User: What surface does this nanobody cover on its target, a DUF2188 domain-containing protein from Desulfovibrionaceae?

Target: MAESVTESYKGQTIKLTPKDEKCSNWALTLLDSEGNEWQHVPMAGDTKEAALERGRQMIDHEEARTK

Starting nanobody: QVQLQESGGGLVMTGGSLRLSCAVSGRTGSLDAMAWFRQAPGKEREFVSGMNLSGDKTYSADSVKDRFTISRDKTKNTVYLQMNSLKPEDTAVYYCAADDFSLGVLSTTENWYAYWGQGTQVTVSS

A model of the two together, with the target as the first chain:
């Protein structure tokens, strides 16, 4: 079983959590700069790397939308 | 632009079934994900079930996952929510929501979705 992973990205935290015993589905949670959850994606990718990239894309999208 | 219209709500007895429909019109080819949310009186709107439209993957909240099924009819641009074994706690206004951000994201957070229908009332009586 793979462990949860966190990464800082543009002042936010991307938290990835494996959601099955095979670790073939990763959930994604985005925390803002104050640690508050603002997005949750229960099926963010089949690999940790794919889910992480999706988290980055979501943060980039929100940043562009709020400008 | 995209417009969503829910239908199929109504009054039903505990244990009964309903099928909600979400008819989609406008620039439907750009939609990425669709989801159902619901809001009971005095409560926050909550995720019920959703579908990633590119791969037809689905996800449902734990409270409904063995009773509700999301599906779609690509030829009619319509998404459905089949609700079985209904309980009084399922009473709520049900909303259809969609995004077109092209990120392949099915979020359970309502702020992700750009398009919303007007809602359809489901009332489950004992």
């Amino acid at each position: 079983m793979a462990e949860s992973v966190t990464e800082s990205y543009k002042g936010q935290t991307i938290k990835l959590t494996p959601k099955d015993e095979k670790c073939s589905n990763w959930a994604l949670t985005l925390l803002d700069s104050e640690g508050n959850e603002w997005q949750h994606v229960p099926m963010a990718g089949d690999t940790k790397e794919a889910a992480l990239e999706r988290g980055r894309q979501m943060i980039d999208h929100e940043e562009a939308r709020t400008k | 632009q995209v417009q969503l219209q829910e239908s199929g709500g109504g009054l039903v007895m505990t244990g009964g079934s309903l099928r909600l429909s979400c008819a989609v019109s406008g620039r439907t080819g750009s939609l990425d994900a669709m989801a159902w949310f619901r809001q009971a009186p005095g409560k926050e709107r909550e995720f019920v079930s959703g579908m990633n439209l590119s791969g037809d993957k689905t996800y449902s909240a734990d409270s409904v996952k063995d009773r509700f099924t999301i599906s779609r009819d690509k030829t009619k641009n319509t998404v459905y929510l089949q609700m079985n074994s209904l309980k009084p706690e399922d009473t709520a206004v049900y909303y259809c929501a969609a995004d077109d951000f092209s990120l392949g994201v099915l979020s359970t957070t309502e702020n992700w979705y750009a398009y919303w229908g007007q809602g359809t009332q489901v009332t489950v009586s004992s």

Reply: It covers a strand bearing Gln39, His40 and Val41, the following loop with Pro42 and Met43, and a helix face presenting Arg54, Gln57, Met58 and His61. The nanobody's CDR3 spans strand and helix, while CDR2 meets the loop. Numbering is sequential along each chain, not by an antibody scheme. All structures and binding effects here are computed predictions, not measurements.

User: With the starting nanobody as the running best, what does Ser107→Glu do?

Reply: It is predicted to destabilize the complex severely. In CDR3, Ser107 hydrogen-bonds to the target's Gln39 and His40 backbone, whereas the mutant has no reliable placement. A long, charged side chain probably cannot fit where a small hydroxyl meets the strand.

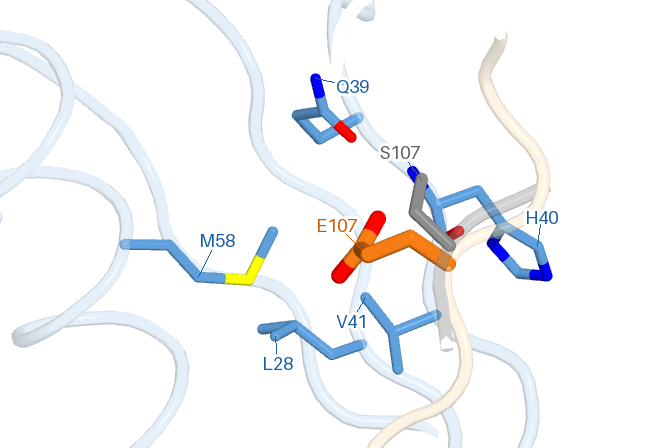
Ser107→Glu overlaid on the earlier pose near Gln39 and His40, with the old side chain gray, the new one orange and target residues blue. Throughout, dashed lines are the polar contacts of just the one model drawn; only those that persist from model to model count as bonds in the text.

User: What about Val105→Phe + Thr109→Gln?

Reply: This mutant is less likely to bind, by the model. Val105 nestles against the target's Val41, Arg54 and Met58, while Thr109 touches Gln39 and hydrogen-bonds to the His40 backbone. The mutant's pose is uncertain; either larger residue could crowd its site.

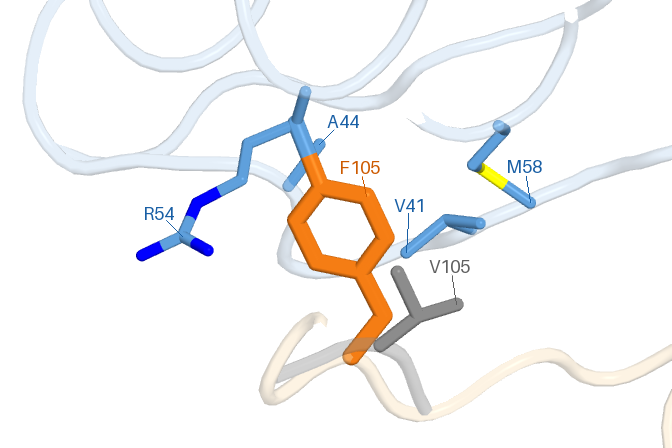
Val105→Phe beside the target's Val41, Arg54 and Met58.

User: And Ser107→Thr + Thr109→Ser?

Reply: Predicted stability is essentially unchanged. Thr107 keeps the serine's hydrogen bonds, and Ser109 keeps the threonine's contacts while also bonding to the target's Trp38 backbone. Both retain a hydroxyl, which may explain the tolerance, but the running best stays.

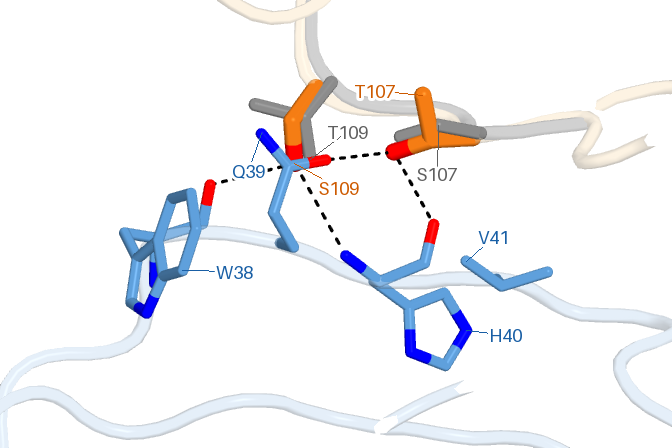
Ser107→Thr + Thr109→Ser along the target strand from Trp38 to Val41.

User: How does Tyr59→Arg fare?

Reply: By the model, it is far less likely to bind. CDR2's Tyr59 rests against the target's Pro42 and Met43, and with arginine no dependable pose emerges. A flexible, charged chain is presumably a poor substitute for a flat ring on this nonpolar patch.

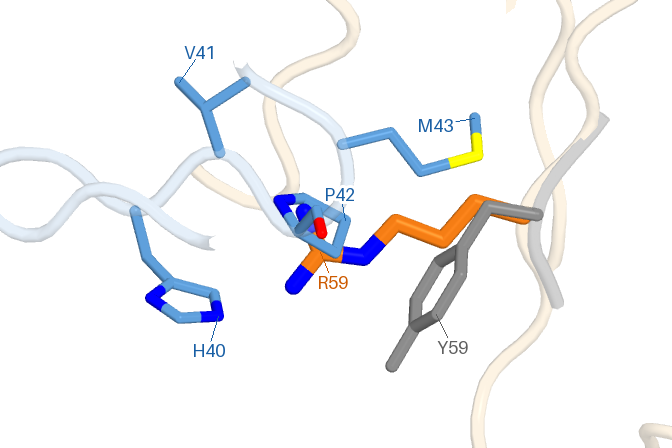
Tyr59→Arg overlaid on the earlier pose near the target's Pro42 and Met43.

User: What happens with Lys57→Ser + Thr58→Val in the nanobody?

Reply: The mutant is about as likely to bind, by the model, and is not kept. Lys57's salt bridge to the target's Asp46 disappears, and Ser57 and Val58 only graze Met43, as Thr58 did. The salt bridge seems dispensable, though a new hydrogen bond from the nanobody's Asn111 to Gln39 may compensate.

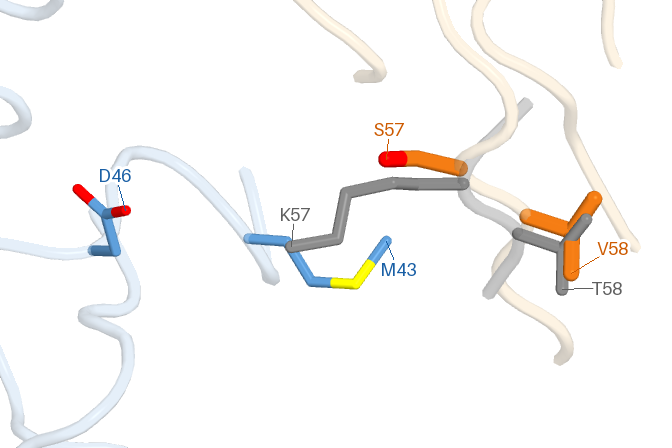
Lys57→Ser + Thr58→Val near the target's Met43 and Asp46.

User: What does Phe101→Leu + Leu103→Pro do?

Reply: The pair is predicted to destabilize the complex. Phe101 leans on the target's His61, while Leu103 lies against Gln57, Met58 and His61 and bonds to Arg54 through its backbone. The mutant cannot be placed with confidence. Losing the ring could matter, as could proline's shorter reach and constrained backbone.

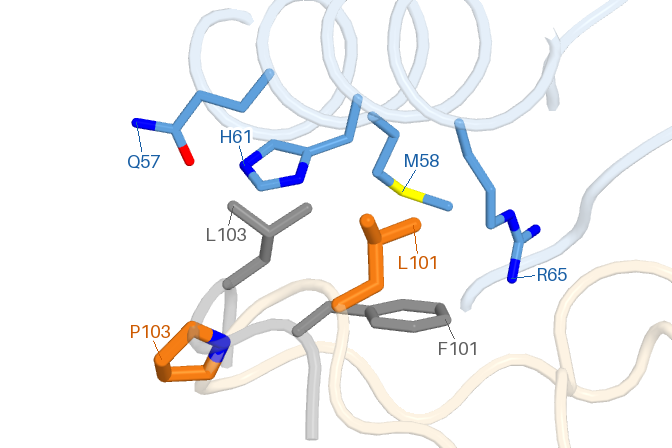
Phe101→Leu + Leu103→Pro facing the target's Gln57, Met58 and His61.

User: And Thr58→Arg + Tyr59→Ala?

Reply: The model rates this mutant less likely to bind. Its pose is unresolved. Thr58 only skims the target's Met43, so removing Tyr59's cover over Pro42 and Met43 is the likelier cause, although the arginine may contribute.

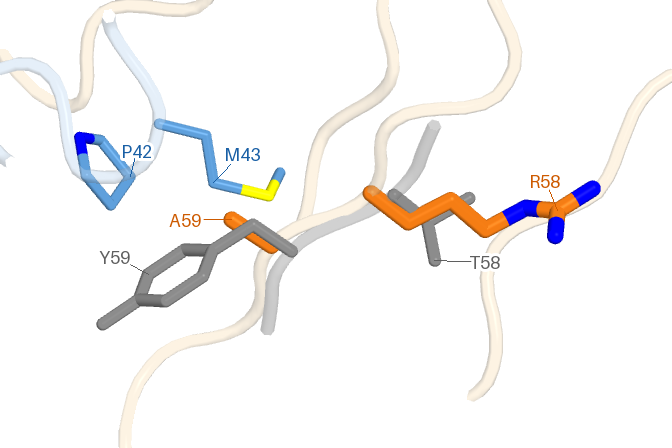
Thr58→Arg + Tyr59→Ala by the target's Pro42 and Met43.

User: What about Gly104→Asn + Ser107→Val?

Reply: Destabilization is predicted here. Gly104 just brushes the target's Arg54, and Ser107 bonds to the strand, but the mutant's contacts are uncertain. Valine lacks the hydroxyl for those bonds, and replacing glycine may also strain CDR3.

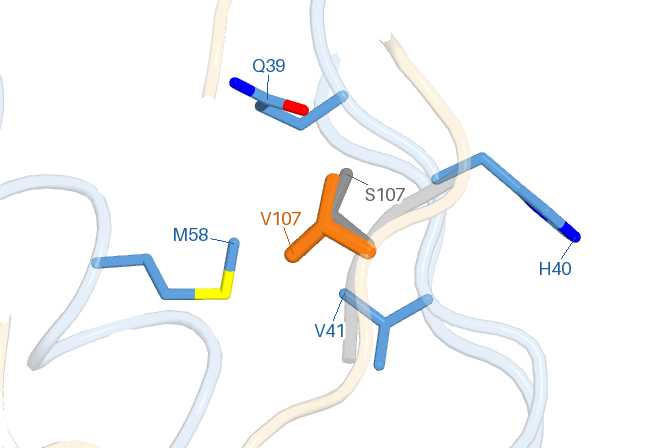
Ser107→Val near the target's Gln39 and His40.

User: How does Tyr59→Ile compare?

Reply: It is less likely to bind than the running best, by the model, and yields no trustworthy pose. Isoleucine is nonpolar, so hydrophobicity alone appears insufficient at the target's Pro42 and Met43. The ring's breadth and reach probably count.

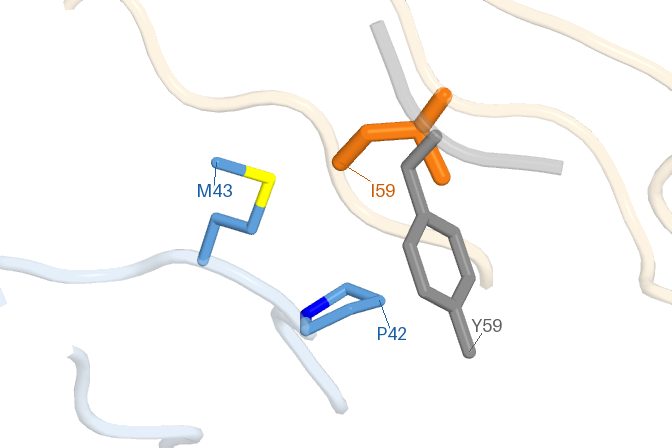
Tyr59→Ile next to the target's Pro42 and Met43.

User: What does Phe101→Tyr do?

Reply: It is predicted to stabilize the complex and becomes the running best. Tyrosine keeps the ring against the target's His61, adding a hydroxyl that may suit a partly exposed site. The nanobody's Asn111 also gains a hydrogen bond to Gln39, but that appeared earlier without a net benefit, so the contacts do not fully explain the gain.

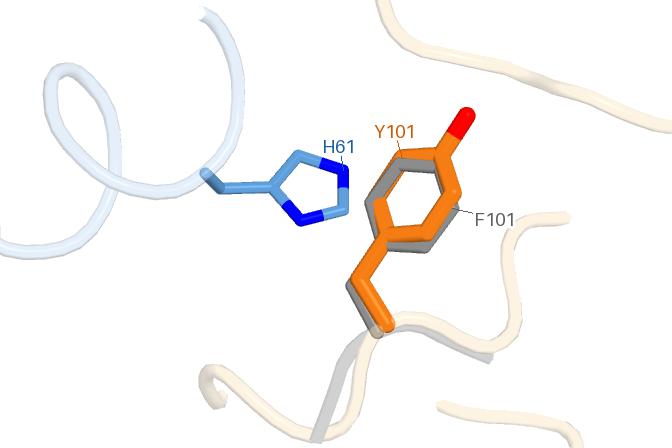
Phe101→Tyr against the target's His61.

User: On that background, what about Val105→Ile + Leu106→Ile?

Reply: This pair makes binding less likely, by the model. Ile105 still meets the target's Val41, Arg54 and Met58, while position 106 stays peripheral and loses its faint touch on His40. The nanobody's Leu103 comes away from His61, suggesting that the altered side chains nudge CDR3 out of place.

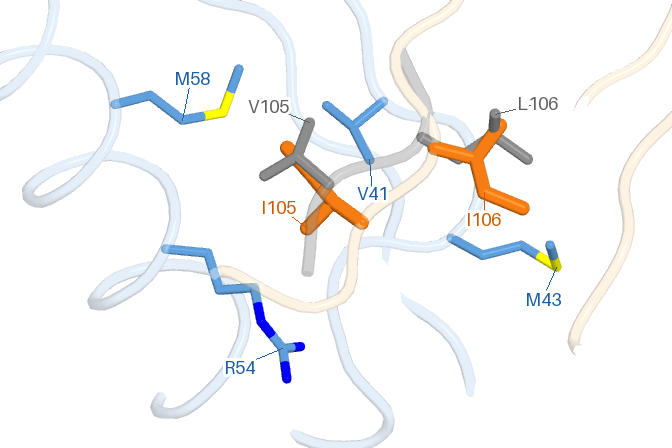
Val105→Ile + Leu106→Ile among the target's Val41, Met43, Arg54 and Met58.

User: And Tyr59→Asp?

Reply: The complex is predicted to be destabilized. Aspartate still touches the target's Pro42 but no longer Met43, and Asn111's bond to Gln39 is lost. A short, charged group likely covers this nonpolar loop poorly.

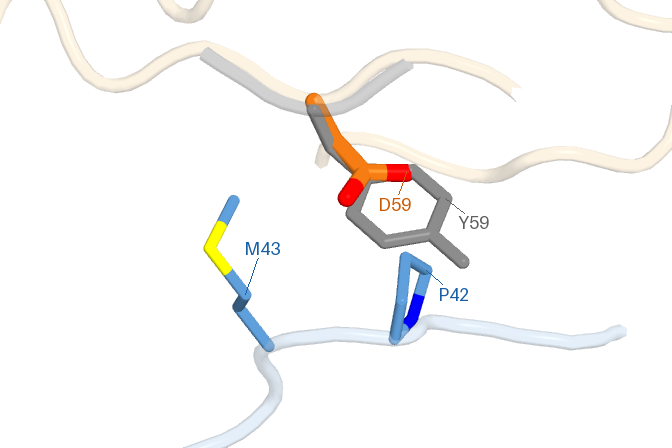
Tyr59→Asp beside the target's Pro42 and Met43.

User: What happens with Val105→Ile + Ala114→Asp?

Reply: By the model, the mutant is less likely to bind. Asp114 forms a salt bridge with the target's Arg65, where alanine had no steady contact. However, position 105 loses Arg54, and Leu103 loses both its backbone bond to Arg54 and its contact with Met58. An outlying charge pair apparently cannot offset a loosened center.

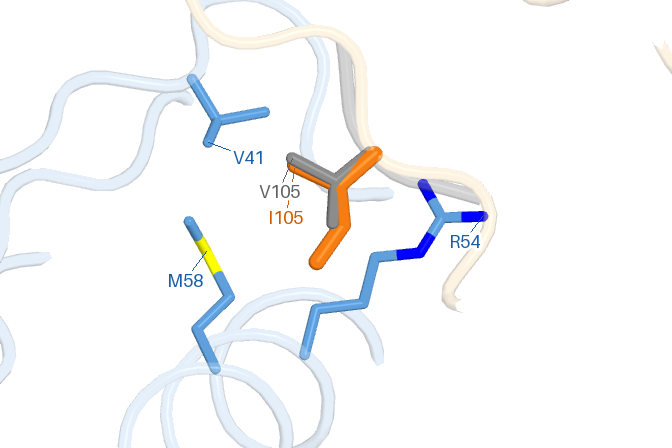
Val105→Ile near the target's Val41, Arg54 and Met58.

User: What does Glu110→Pro do?

Reply: It leaves predicted stability about the same, so it is not kept. Neither residue makes lasting contact with the target, and CDR3 seems to accept proline's rigidity here.

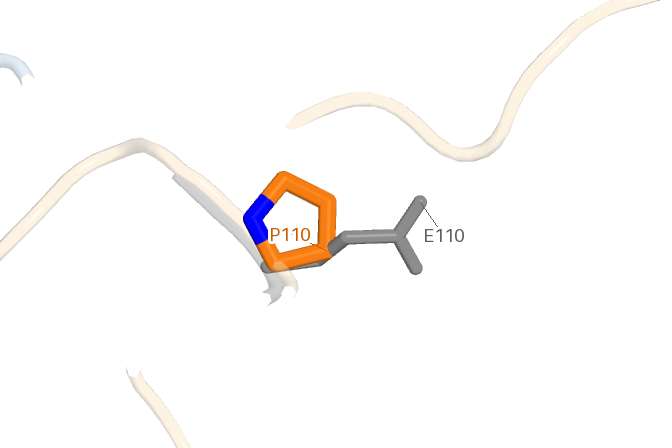
Glu110→Pro, with no target residue close enough to draw.

User: How about Tyr101→Val + Leu103→Pro?

Reply: A large destabilization is predicted. Both residues that lie against the target's His61 are shortened, and no convincing pose remains. Both mutants with Pro103 also lose the ring at 101, so the two effects cannot be separated.

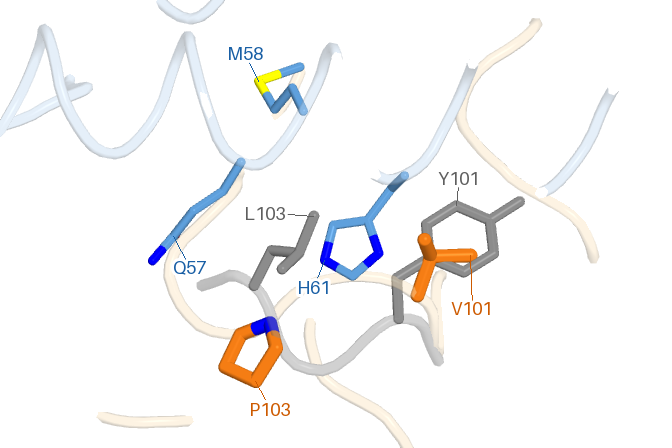
Tyr101→Val + Leu103→Pro facing the target's Gln57, Met58 and His61.

User: And Ser107→Thr alone?

Reply: It is less likely to bind, by the model. The hydrogen bonds to the target's Gln39 and His40 backbone persist, so the contacts offer no explanation. The extra methyl may carry a cost that Ser109, or the Phe101 background, masked earlier.

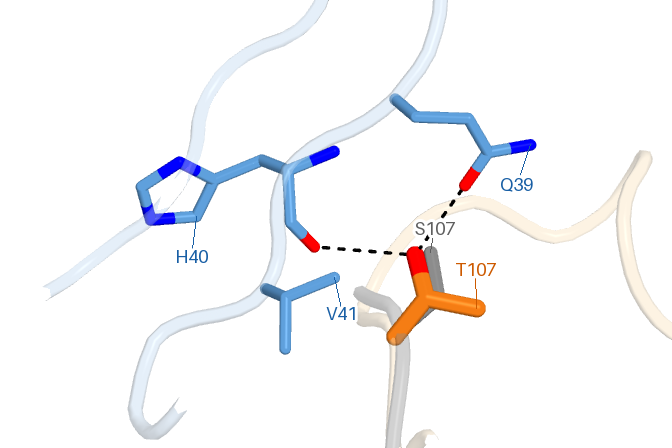
Ser107→Thr beside the target's Gln39, His40 and Val41.

User: What about Gly104→Asp + Leu106→Ile?

Reply: Together they are predicted to destabilize the complex. Asp104 only grazes the target's Arg54, forming no salt bridge, and Ile106 keeps leucine's light contacts. Tyr59 loses Met43, hinting at a shift that either mutation could cause.

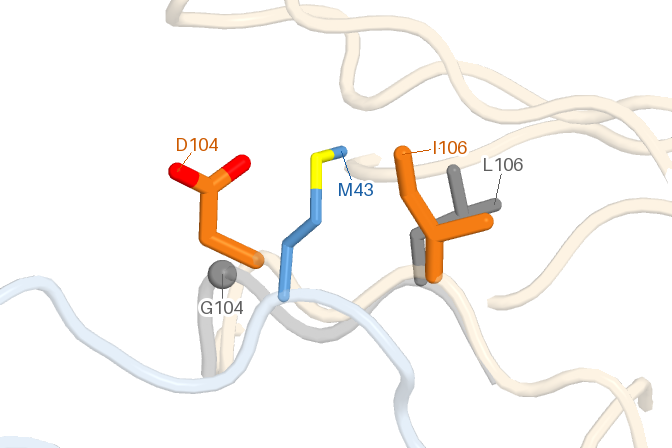
Gly104→Asp + Leu106→Ile, with the target's Met43.

User: What does Glu110→Pro + Asn111→Tyr do?

Reply: This mutant is more likely to bind, by the model, and both mutations enter the running best. Tyr111 trades asparagine's bond to the target's Gln39 for contact with Trp38 and Glu62, plus hydrogen bonds to Glu62 and Arg65. Its ring and hydroxyl suit this mix of aromatic and charged neighbors. Pro110 has no steady contact and was neutral alone, so the tyrosine probably supplies the gain.

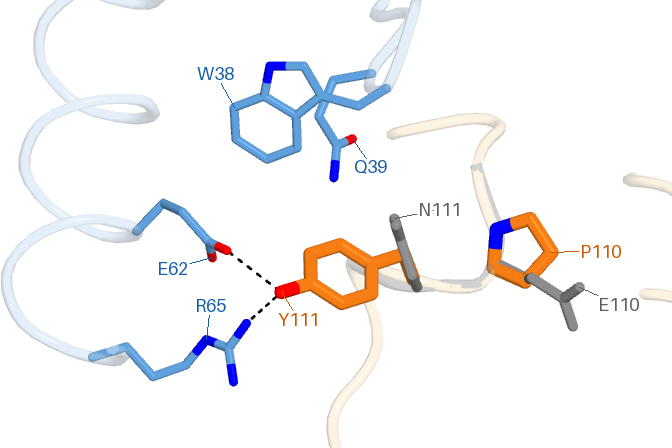
Glu110→Pro + Asn111→Tyr near the target's Trp38, Glu62 and Arg65.

User: How does Val105→Ile + Leu106→Ile fare on this background?

Reply: It is predicted to destabilize the complex sharply. As before, Ile105 keeps valine's partners, position 106 loses its slight contact with His40, and Leu103 parts from the target's His61. The same displacement seems to recur, though the contacts do not show why the penalty is larger.

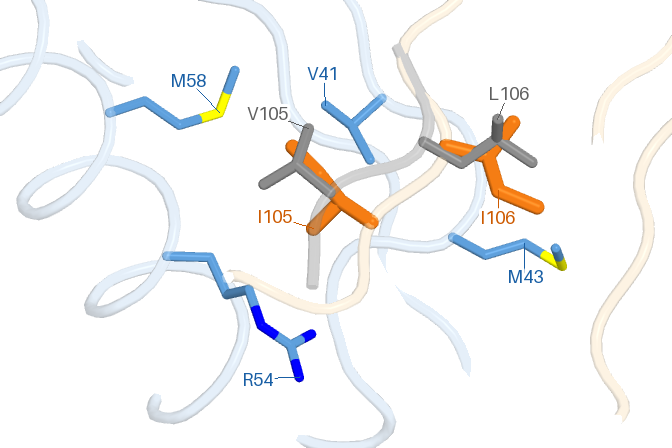
Val105→Ile + Leu106→Ile near the target's Val41, Met43, Arg54 and Met58.

User: Which design is best overall, and what does this target want?

Reply: The best carries Phe101→Tyr + Glu110→Pro + Asn111→Tyr. By the model, it is far more likely to bind than the starting nanobody, with a moderately confident interface.

Final nanobody: QVQLQESGGGLVMTGGSLRLSCAVSGRTGSLDAMAWFRQAPGKEREFVSGMNLSGDKTYSADSVKDRFTISRDKTKNTVYLQMNSLKPEDTAVYYCAADDYSLGVLSTTPYWYAYWGQGTQVTVSS

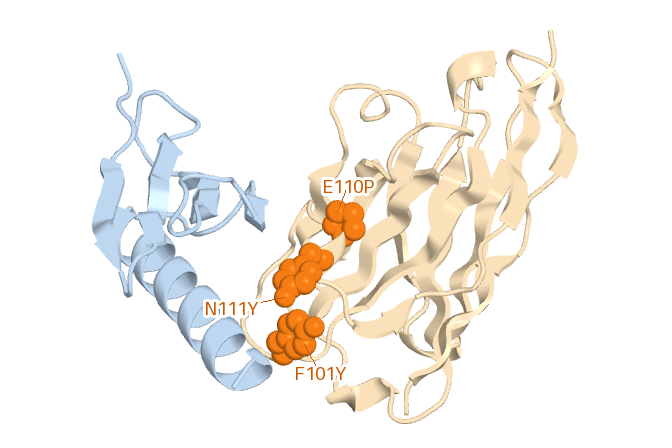
The final complex, with the target pale blue, the nanobody pale orange and side chains that differ from the start as orange spheres.

The predictions favor aromatic residues around a snug center: Tyr59 over the target's Pro42 and Met43, Tyr101 against His61, and Tyr111 reaching Trp38, Glu62 and Arg65. The nanobody's Trp112, never varied, lies against Gln39, Met58 and His61. In the center, they favor Leu103 on the helix and compact Val105 between Val41 and Met58. Along the target strand, they favor small hydroxyl residues, with Ser107, Thr108 and Thr109 bonding to the His40 backbone.

They disfavor replacing the ring at 59 or enlarging Ser107. Mutants with more bulk at 105, proline at 103, isoleucine at 106 or a side chain at 104 also fare worse, though these appear only in pairs. Salt bridges at the rim seem to matter less than preserving the fit across strand and helix.